# Designing a nanobody against a Pontibacter transporter ATPase

The target is the ATPase component of an ABC-type lipopolysaccharide export system from Pontibacter.

Target sequence: MSKHRLQVDSVRYRIGERQLLTDVYLSCETGETVGLLGRNGSGKTTLLQIIFGTRPTVSKHIKINDQVYQAPYQQPDLLTYLPQQGFLPKDIPLNSVIDLYYREAQKRKTLKEDERIQPHLRKYAEELSKGERRYFELLLLLLSDAKFLLLDEPFSGVAPLHVEVIQELLMQYAATKGFIITDHDYHTVLKISDRLILLHEGSCKPISHAEELADWGYVPYGKL

Starting nanobody, numbered sequentially rather than by an antibody scheme: QVQLQESGGGLVQAGGSLRLSCAASGSLFDLMVMGWYRQAPGKQRELVAHSYLEGGTEYADSVKGRFTISRDNAKNTVYLQMNSLKPEDTAVYYCNALLPFVPVPGYDYWGQGTQVTVSS

Co-folded model of the target and the binder:
């Protein structure tokens, strides 16, 4: 079973006079879930977009298995991304979204026969709850050949019951996929992550123990 | 297949305004990262503005404060409002769309361009 490695190096990004990302390094292996934490406005979404390649920057080095990529979004067998706002087309029912994403009969069947998706196949994304949309979006991405998934706030706005469903879904693929996950629900991120990184003042800080988050002022003492 | 059609270019005096439009075909507009680029004669194509899916925008330093990118999802259209135009804004303006979330050929789509000429 081949291990894959994502390496992010030397990411710098400026908004106006503010250096939002000053020199970011991080890595992820397949079989690893990395929790990326940080306060609002620390640059988590910006960093994920830079890694994915949809937000340009003059300084980045994105390497997967010893190859450097400028536009990793063009490599769907290596890296994919769940944007914060989701990605389901508004004007296409779910069964047609499945057909758009997959030509392979096995993957279409898996999606169309999924017990949480099957009742909604003829619905549009707007007719689904946030948890139902997120479950479908994640399954679409998880069934791909992508080795790494960047997940931007997968639990945001999702009811607690659906958070558990989404957690279970992610764990089904955790042995073969590498995840980088950010969310304001840091309790859930802590629970599912093998390793934690805090984005603080433009750089990534490794976090060995959850208590360190209070030391950095990310959470109050005693809230973990 | 995504097709992009720019309009709204033309000749304008310095200090004037223009609004460029870019109509996108198909039902995938809401998934597109939209941008405007420009190319003056003898120069490289350069970024003018981006509109990201999360609602964020980005502008080149040379146009910040004068240009505004916006969207109308009902019309599958992105706009570039250009105010306080200067002769150095003279260029062919291109609409660009990235469609990175759908597994179709061609992640990068470009319009044919619209000429903007600013006279002194």
């Amino acid at each position: 079973m081949s291990k894959h490695r994502l390496q992010v190096d030397s990411v710098r990004y400026r908004i106006g006079e503010r250096q939002l990302l000053t020199d970011v390094y991080l890595s992820c292996e397949t079989g690893e879930t990395v929790g990326l934490l940080g306060r609002n406005g620390s640059g988590k979404t910006t960093l994920l977009q830079i890694i994915f390649g949809t937000r340009p920057t003059v300084s980045k080095h994105i390497k997967i298995n010893d190859q450097v990529y400028q536009a990793p979004y063009q490599q769907p067998d290596l890296l994919t991304y769940l944007p914060q706002q989701g990605f389901l087309p508004k004007d296409i029912p779910l069964n047609s979204v499945i057909d758009l994403y997959y030509r392979e009969a096995q993957k279409r069947k898996t999606l169309k026969e999924d017990e949480r998706i099957q009742p909604h196949l003829r619905k549009y994304a707007e007719e689904l709850s946030k948890g139902e949309r997120r479950y479908f979006e994640l399954l679409l991405l998880l069934l791909s050949d992508a080795k790494f998934l960047l997940l931007d706030e997968p639990f945001s706005g999702v009811a607690p019951l659906h958070v558990e469903v989404i957690q279970e879904l992610l764990m089904q693929y955790a042995a073969t996929k590498g995840f980088i996950i950010t969310d304001h629900d840091y309790h859930t991120v802590l629970k599912i992550s093998d390793r934690l990184i805090l984005l603080h003042e433009g750089s990534c800080k490794p976090i060995s123990h959850a208590e360190e988050l209070a030391d950095w002022g990310y959470v109050p003492y005693g809230k973990l | 297949q995504v097709q992009l059609q720019e309009s709204g270019g033309g000749l304008v005096q310095a200090g004037g305004s223009l609004r460029l439009s870019c109509a996108a075909s198909g039902s995938l507009f809401d998934l597109m990262v939209m941008g405007w680029y420009r190319q003056a004669p003898g120069k490289q194509r350069e970024l003018v503005a981006h509109s990201y899916l999360e609602g964020g925008t980005e502008y080149a330093d040379s146009v910040k404060g004068r240009f505004t990118i916006s969207r109308d999802n009902a019309k599958n259209t992105v706009y570039l409002q250009m105010n306080s135009l200067k002769p150095e804004d003279t260029a062919v303006y291109y609409c660009n769309a990235l469609l990175p979330f759908v597994p179709v050929p061609g992640y990068d789509y470009w319009g044919q361009g619209t000429q903007v000429t600013v006279s002194s």

All structures and binding effects described here are computed predictions, not measurements.

## 1. Y52L

Does Y52L in CDR2 weaken or strengthen the binder's predicted grip on the target?

It strengthens it, and this mutant becomes the best design so far. The tyrosine rests against target R55, whereas leucine contacts target T54, P56 and Y73. Binder L53 and E54 also settle against target T54, with E54 forming a backbone-to-backbone hydrogen bond. A compact, nonpolar side chain probably fits this patch better and lets the loop draw closer.

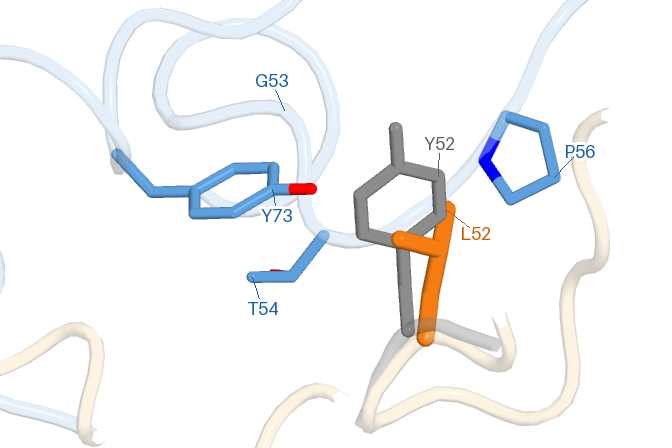
Y52L beside target T54, P56 and Y73, with the old side chain in gray, the new one in orange and target residues in blue. Dashes in these pictures mark polar contacts in a single prediction; a bond that most other predictions lack is treated as absent in the text.

## 2. P105R

Is P105R in CDR3 expected to raise or lower affinity?

It is expected to do neither, so proline stays. Both residues lie against target P76, and arginine adds a hydrogen bond to target Q75 and a salt bridge with D77. Their benefit may be offset by the cost of shedding water and giving up proline's rigidity.

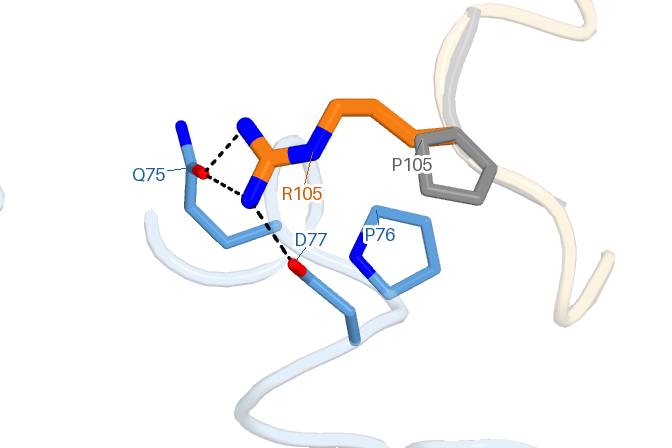
P105R with target Q75, P76 and D77.

## 3. L31I

Does predicted binding go up, go down or stay flat after L31I in CDR1?

It goes sharply down, and the change is dropped. Leucine sits against target F87, while the mutant has no reliable modelled pose. Isoleucine is similarly hydrophobic but branches nearer the backbone, which might disturb the loop in this design. Without trustworthy contacts, that remains a guess.

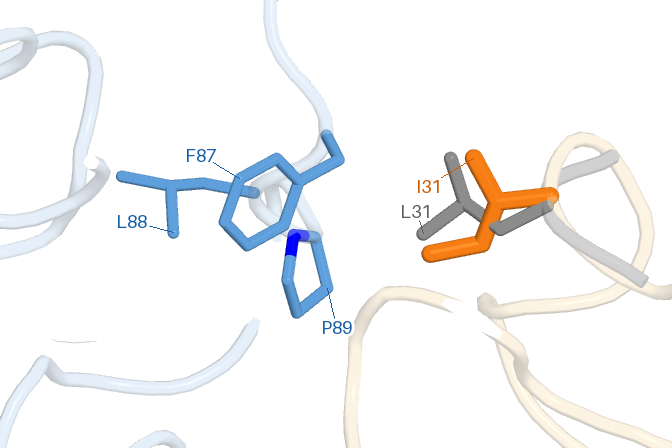
L31I laid onto the earlier design's pose, near target F87, L88 and P89.

## 4. E54D

Where does E54D in CDR2 stand against the best design so far in predicted binding?

It stands far behind, so glutamate is kept. E54 hydrogen-bonds to target Q49, touches Q49, T54 and R55, and pairs with the backbone of T54. Aspartate trades all this for a salt bridge with target R55. The charge is the same, which suggests that glutamate's extra reach is what matters.

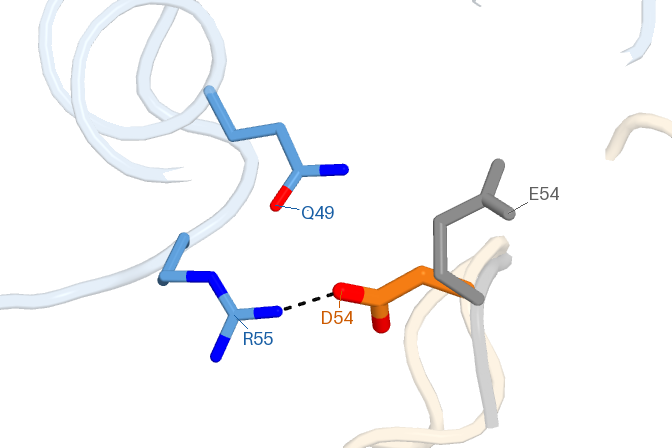
E54D with target Q49 and R55.

## 5. L52K

With L52K in CDR2, is modelled binding tightened or loosened?

It looks loosened, and leucine stays. The packing against target T54, P56 and Y73 disappears as the binder shifts. Lysine instead hydrogen-bonds to the backbone of target D99 and lies near the like-charged R108, while binder Y107 loses touch with target R103. Together with the tyrosine result, this suggests that the site prefers a medium-sized, nonpolar residue.

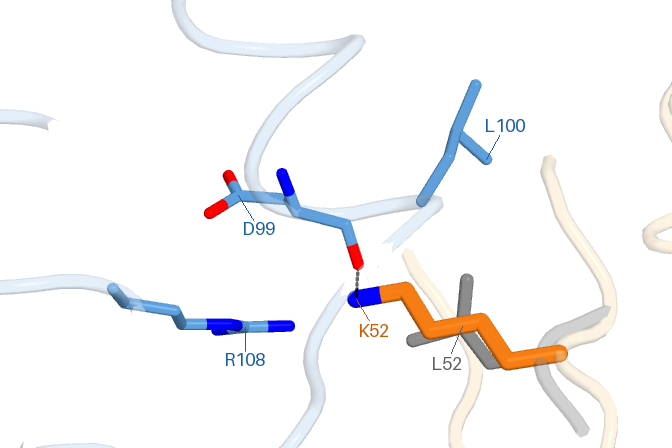
L52K with target D99, L100 and R108.

## 6. G56F

Would G56F in CDR2 weaken or strengthen the predicted grip?

It strengthens it greatly, making Y52L+G56F the best design so far. Glycine only grazes target P56, but phenylalanine lies against both R55 and P56, and binder E58 now reaches P56 too. An aromatic ring suits the flat faces of arginine and proline. That added packing apparently outweighs what is lost: binder L53's packing against target T54, and binder E54's packing against Q49 and backbone bond to T54.

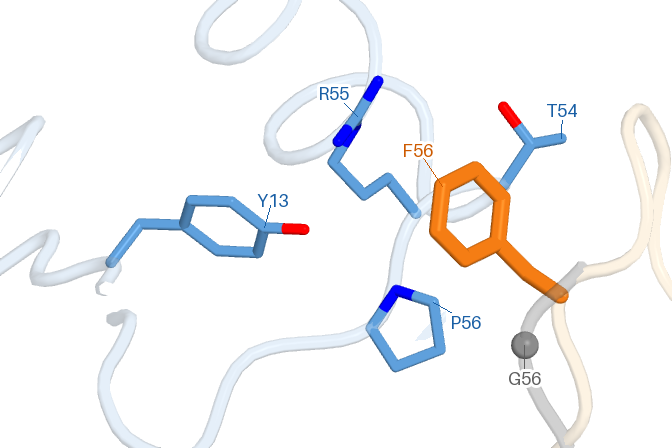
G56F with target Y13, T54, R55 and P56.

## 7. F56S

Should F56S in CDR2 be expected to enhance or reduce affinity?

It is expected to reduce it severely, so phenylalanine remains. Serine offers a hydrogen bond to target R55 in place of the ring's packing against R55 and P56, and the binder moves. Binder H50, E54 and P100 gain contacts, but binder V33 and L52 leave target Y73, and binder S27 loses its bond to target D91. A small polar group seems unable to replace the ring's broad surface.

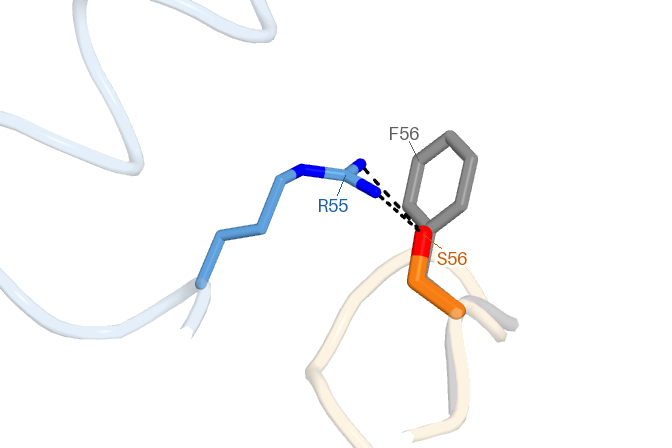
F56S with target R55.

## 8. L28N

Up, down or flat: what is predicted for binding after L28N in CDR1?

Down, by a wide margin, and the mutant is set aside. Leucine nestles against target P89 and L100, whereas asparagine hydrogen-bonds to target Q74 in a shifted pose. Binder L31, L52 and P103 lose their contacts with target P89, Y73 and S144, respectively. The side chains are similar in size, so the likely problem is a polar amide replacing a hydrophobic anchor.

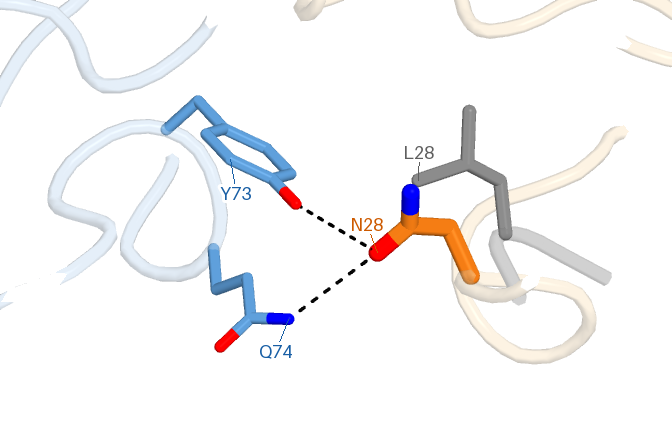
L28N with target Y73 and Q74.

## 9. F101Y

How does F101Y in CDR3 compare with the best design so far in modelled binding?

It is level, and phenylalanine is retained. Either ring fits among target F52, Y81, P83 and F87, although binder E58 slips off target P56 in the mutant. This largely aromatic pocket appears to accommodate the extra hydroxyl without rewarding it.

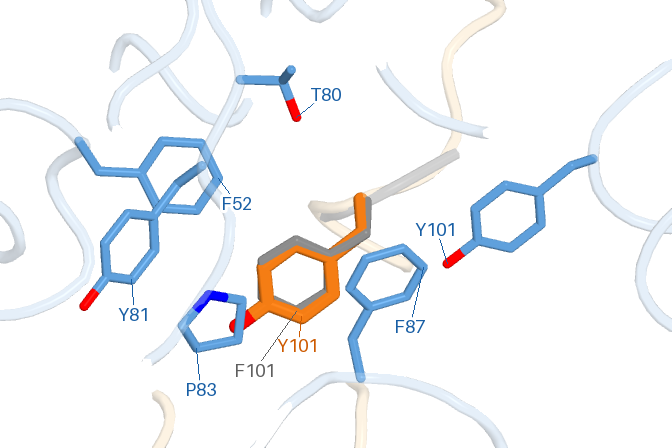
F101Y among target F52, Y81, P83 and F87.

## 10. Y109W

Is Y109W in CDR3 predicted to tighten or loosen binding?

Seemingly neither, so tyrosine stays. Tryptophan, like tyrosine, only brushes target L100, and binder E58 again loses contact with target P56. The position is probably too peripheral for a larger ring to help.

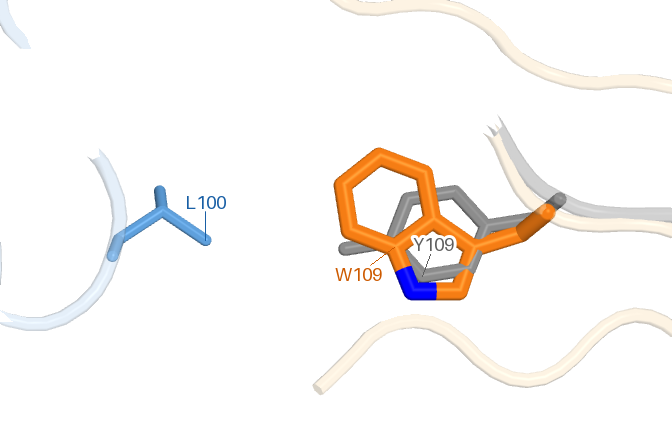
Y109W near target L100.

## 11. L31I

Made on the Y52L+G56F design, does L31I in CDR1 weaken or strengthen the predicted grip?

Neither: the grip is essentially unchanged, and leucine is kept. Leucine presses against target F87 and P89, while isoleucine only skims these and target Y101. Binder V102 gains contact with target Y102, and binder Y107 with target Y101, including a hydrogen bond to its backbone. These may compensate as binder L52 leaves target Y73 and binder P103 leaves target S144.

The same change causes a steep predicted loss before G56F is present. Perhaps the added ring steadies the complex enough to tolerate it, though the contacts do not establish this.

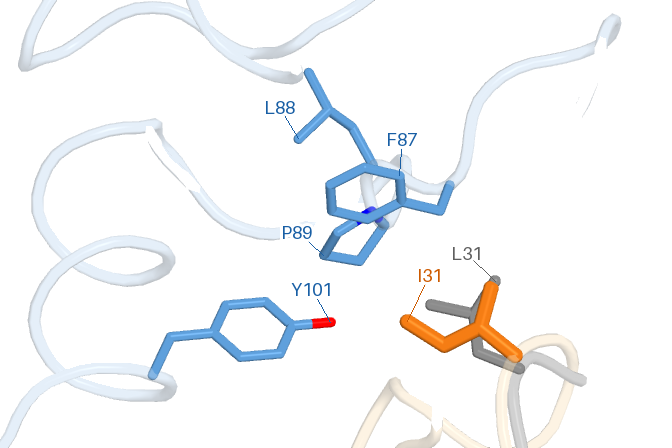
L31I with target F87, P89 and Y101.

## 12. Y109F

Is Y109F in CDR3 expected to be affinity-enhancing or affinity-reducing?

It is expected to be neither, and the change is not adopted. Tyrosine's faint contact with target L100 gives way to no consistent contact at all. As with tryptophan, the result suggests that this side chain contributes little to the interface.

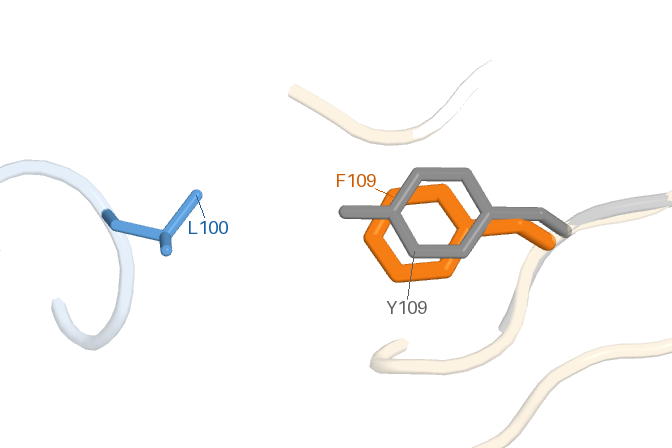
Y109F near target L100.

## 13. F56R

After F56R in CDR2, is computed binding up, down or flat?

It is far down, so phenylalanine stays. The packing against target R55 and P56 vanishes, and the binder adopts a different pose, with the new arginine touching target R103 and close to the positive charges of both R103 and R108. Repulsion from target R55 may disfavor the original pose. Alongside serine, this suggests that the position needs an uncharged ring and that length alone will not do.

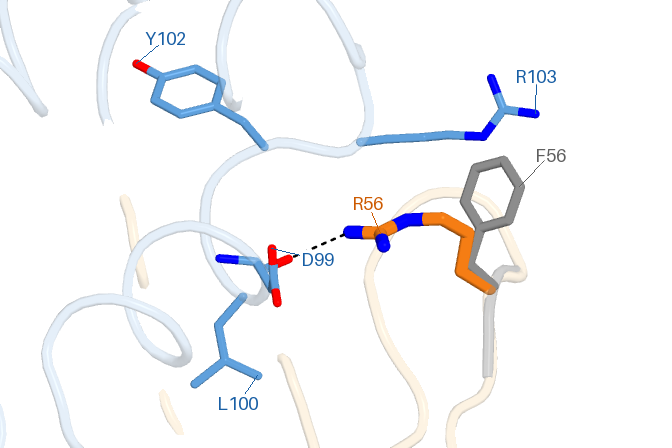
F56R with target D99, L100, Y102 and R103.

## 14. Y107E

Where does Y107E in CDR3 place relative to the best design so far in predicted binding?

It places level, and tyrosine remains. Tyrosine lies against target L100 and R103 and hydrogen-bonds to the backbone of L100. Glutamate replaces these contacts with a salt bridge to target R103, apparently an even exchange.

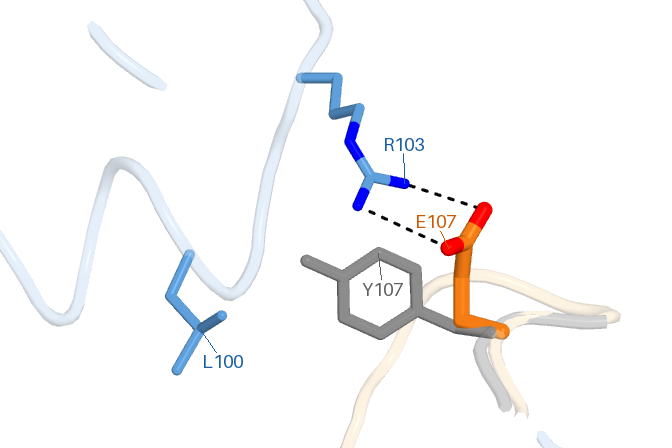
Y107E with target L100 and R103.

## 15. S27D

With S27D in CDR1, does the modelled binding tighten or loosen?

It appears to loosen greatly, and serine is retained. Serine hydrogen-bonds to target D91. Aspartate would lose the donor hydroxyl and bring one negative charge toward another, which plausibly explains why the binder docks differently, with D27 just grazing target Y73.

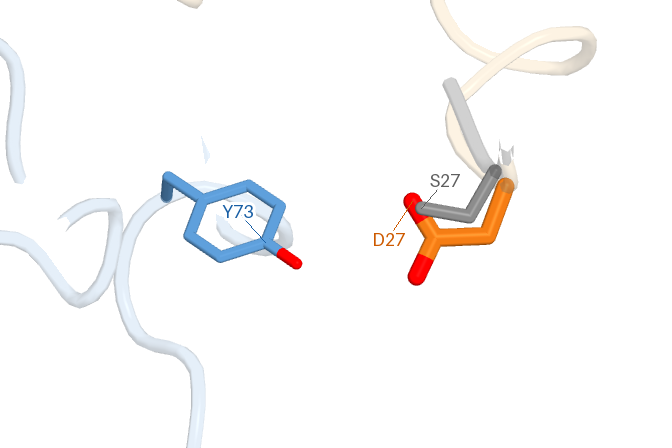
S27D near target Y73.

## 16. Y107F

Does Y107F in CDR3 leave the predicted grip weaker or stronger?

It leaves it much the same, so the change is not carried forward. Phenylalanine keeps the contact with target L100 and adds target Y101, but gives up the backbone hydrogen bond and the contact with R103. Binder E58 also comes away from target P56. Since glutamate is tolerated here too, neither the hydrogen bond nor the ring seems indispensable.

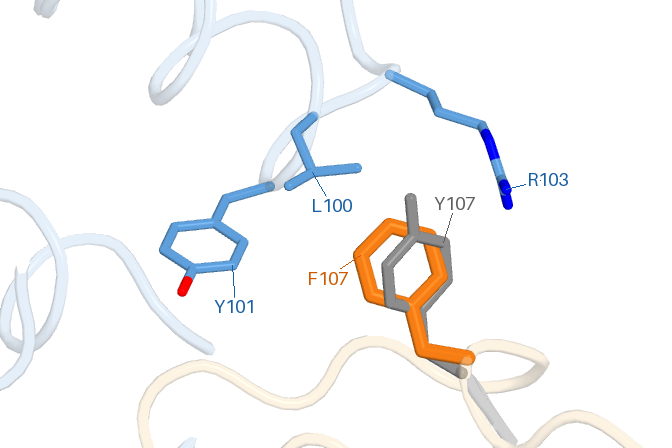
Y107F with target L100, Y101 and R103.

## 17. L53D

Is L53D in CDR2 expected to improve or reduce affinity?

It is expected to reduce it substantially, and leucine stays. Leucine has only a glancing contact with target T54. Aspartate forms a salt bridge with target R103 in a shifted pose, while binder S27, L31 and E58 lose their contacts with target D91, F87 and P56, respectively. The new charge may favor a poorer arrangement, so even a lightly engaged position is not necessarily free to vary.

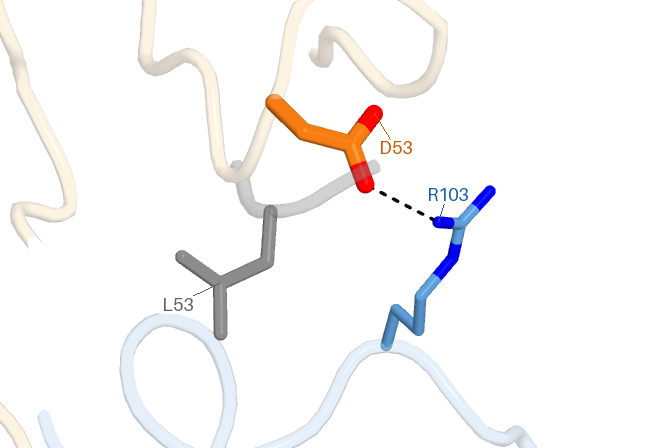
L53D with target R103.

## What this target wants from a binder

The best design overall is Y52L+G56F, with a confidently modelled interface and far better predicted binding than the starting nanobody.

Final sequence: QVQLQESGGGLVQAGGSLRLSCAASGSLFDLMVMGWYRQAPGKQRELVAHSLLEGFTEYADSVKGRFTISRDNAKNTVYLQMNSLKPEDTAVYYCNALLPFVPVPGYDYWGQGTQVTVSS

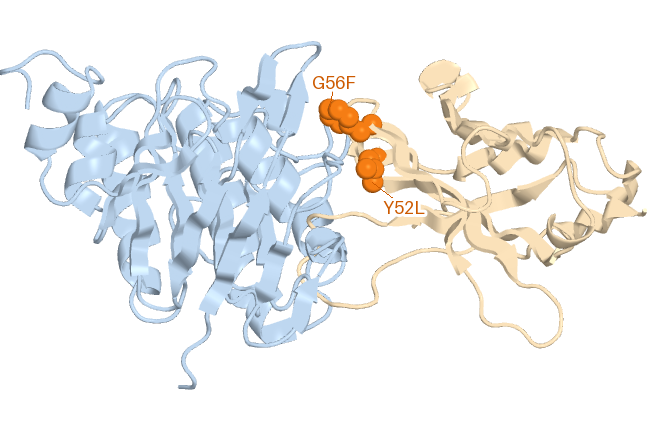
The final complex, with the target in pale blue, the binder in pale orange and the side chains changed by Y52L+G56F as orange spheres.

The predictions favor hydrophobic packing supported by a few well-placed hydrogen bonds. In CDR2, they favor a compact, nonpolar leucine at 52 against target T54, P56 and Y73, an aromatic ring at 56 against target R55 and P56, and glutamate at 54, long enough to reach target Q49 and Q85. In CDR1, they favor serine at 27 to bond with target D91, and leucines at 28 and 31 on the patch formed by target F87, P89 and L100, although tolerance for isoleucine at 31 depends on the rest of the design.

In CDR3, either phenylalanine or tyrosine at 101 fills the pocket of target F52, Y81, P83 and F87. Binder V33, L98 and P100 also contact target Y73, but their preferences are untested. Binder positions 105, 107 and 109 accept the changes tried without predicted gain.

The predictions argue against polar or charged replacements for the hydrophobic residues at binder positions 28, 52, 53 and 56, against an acid facing target D91, and against shortening binder E54. None of the mutants that gain a salt bridge improves predicted binding, so such a bridge is a poor reason to give up existing packing.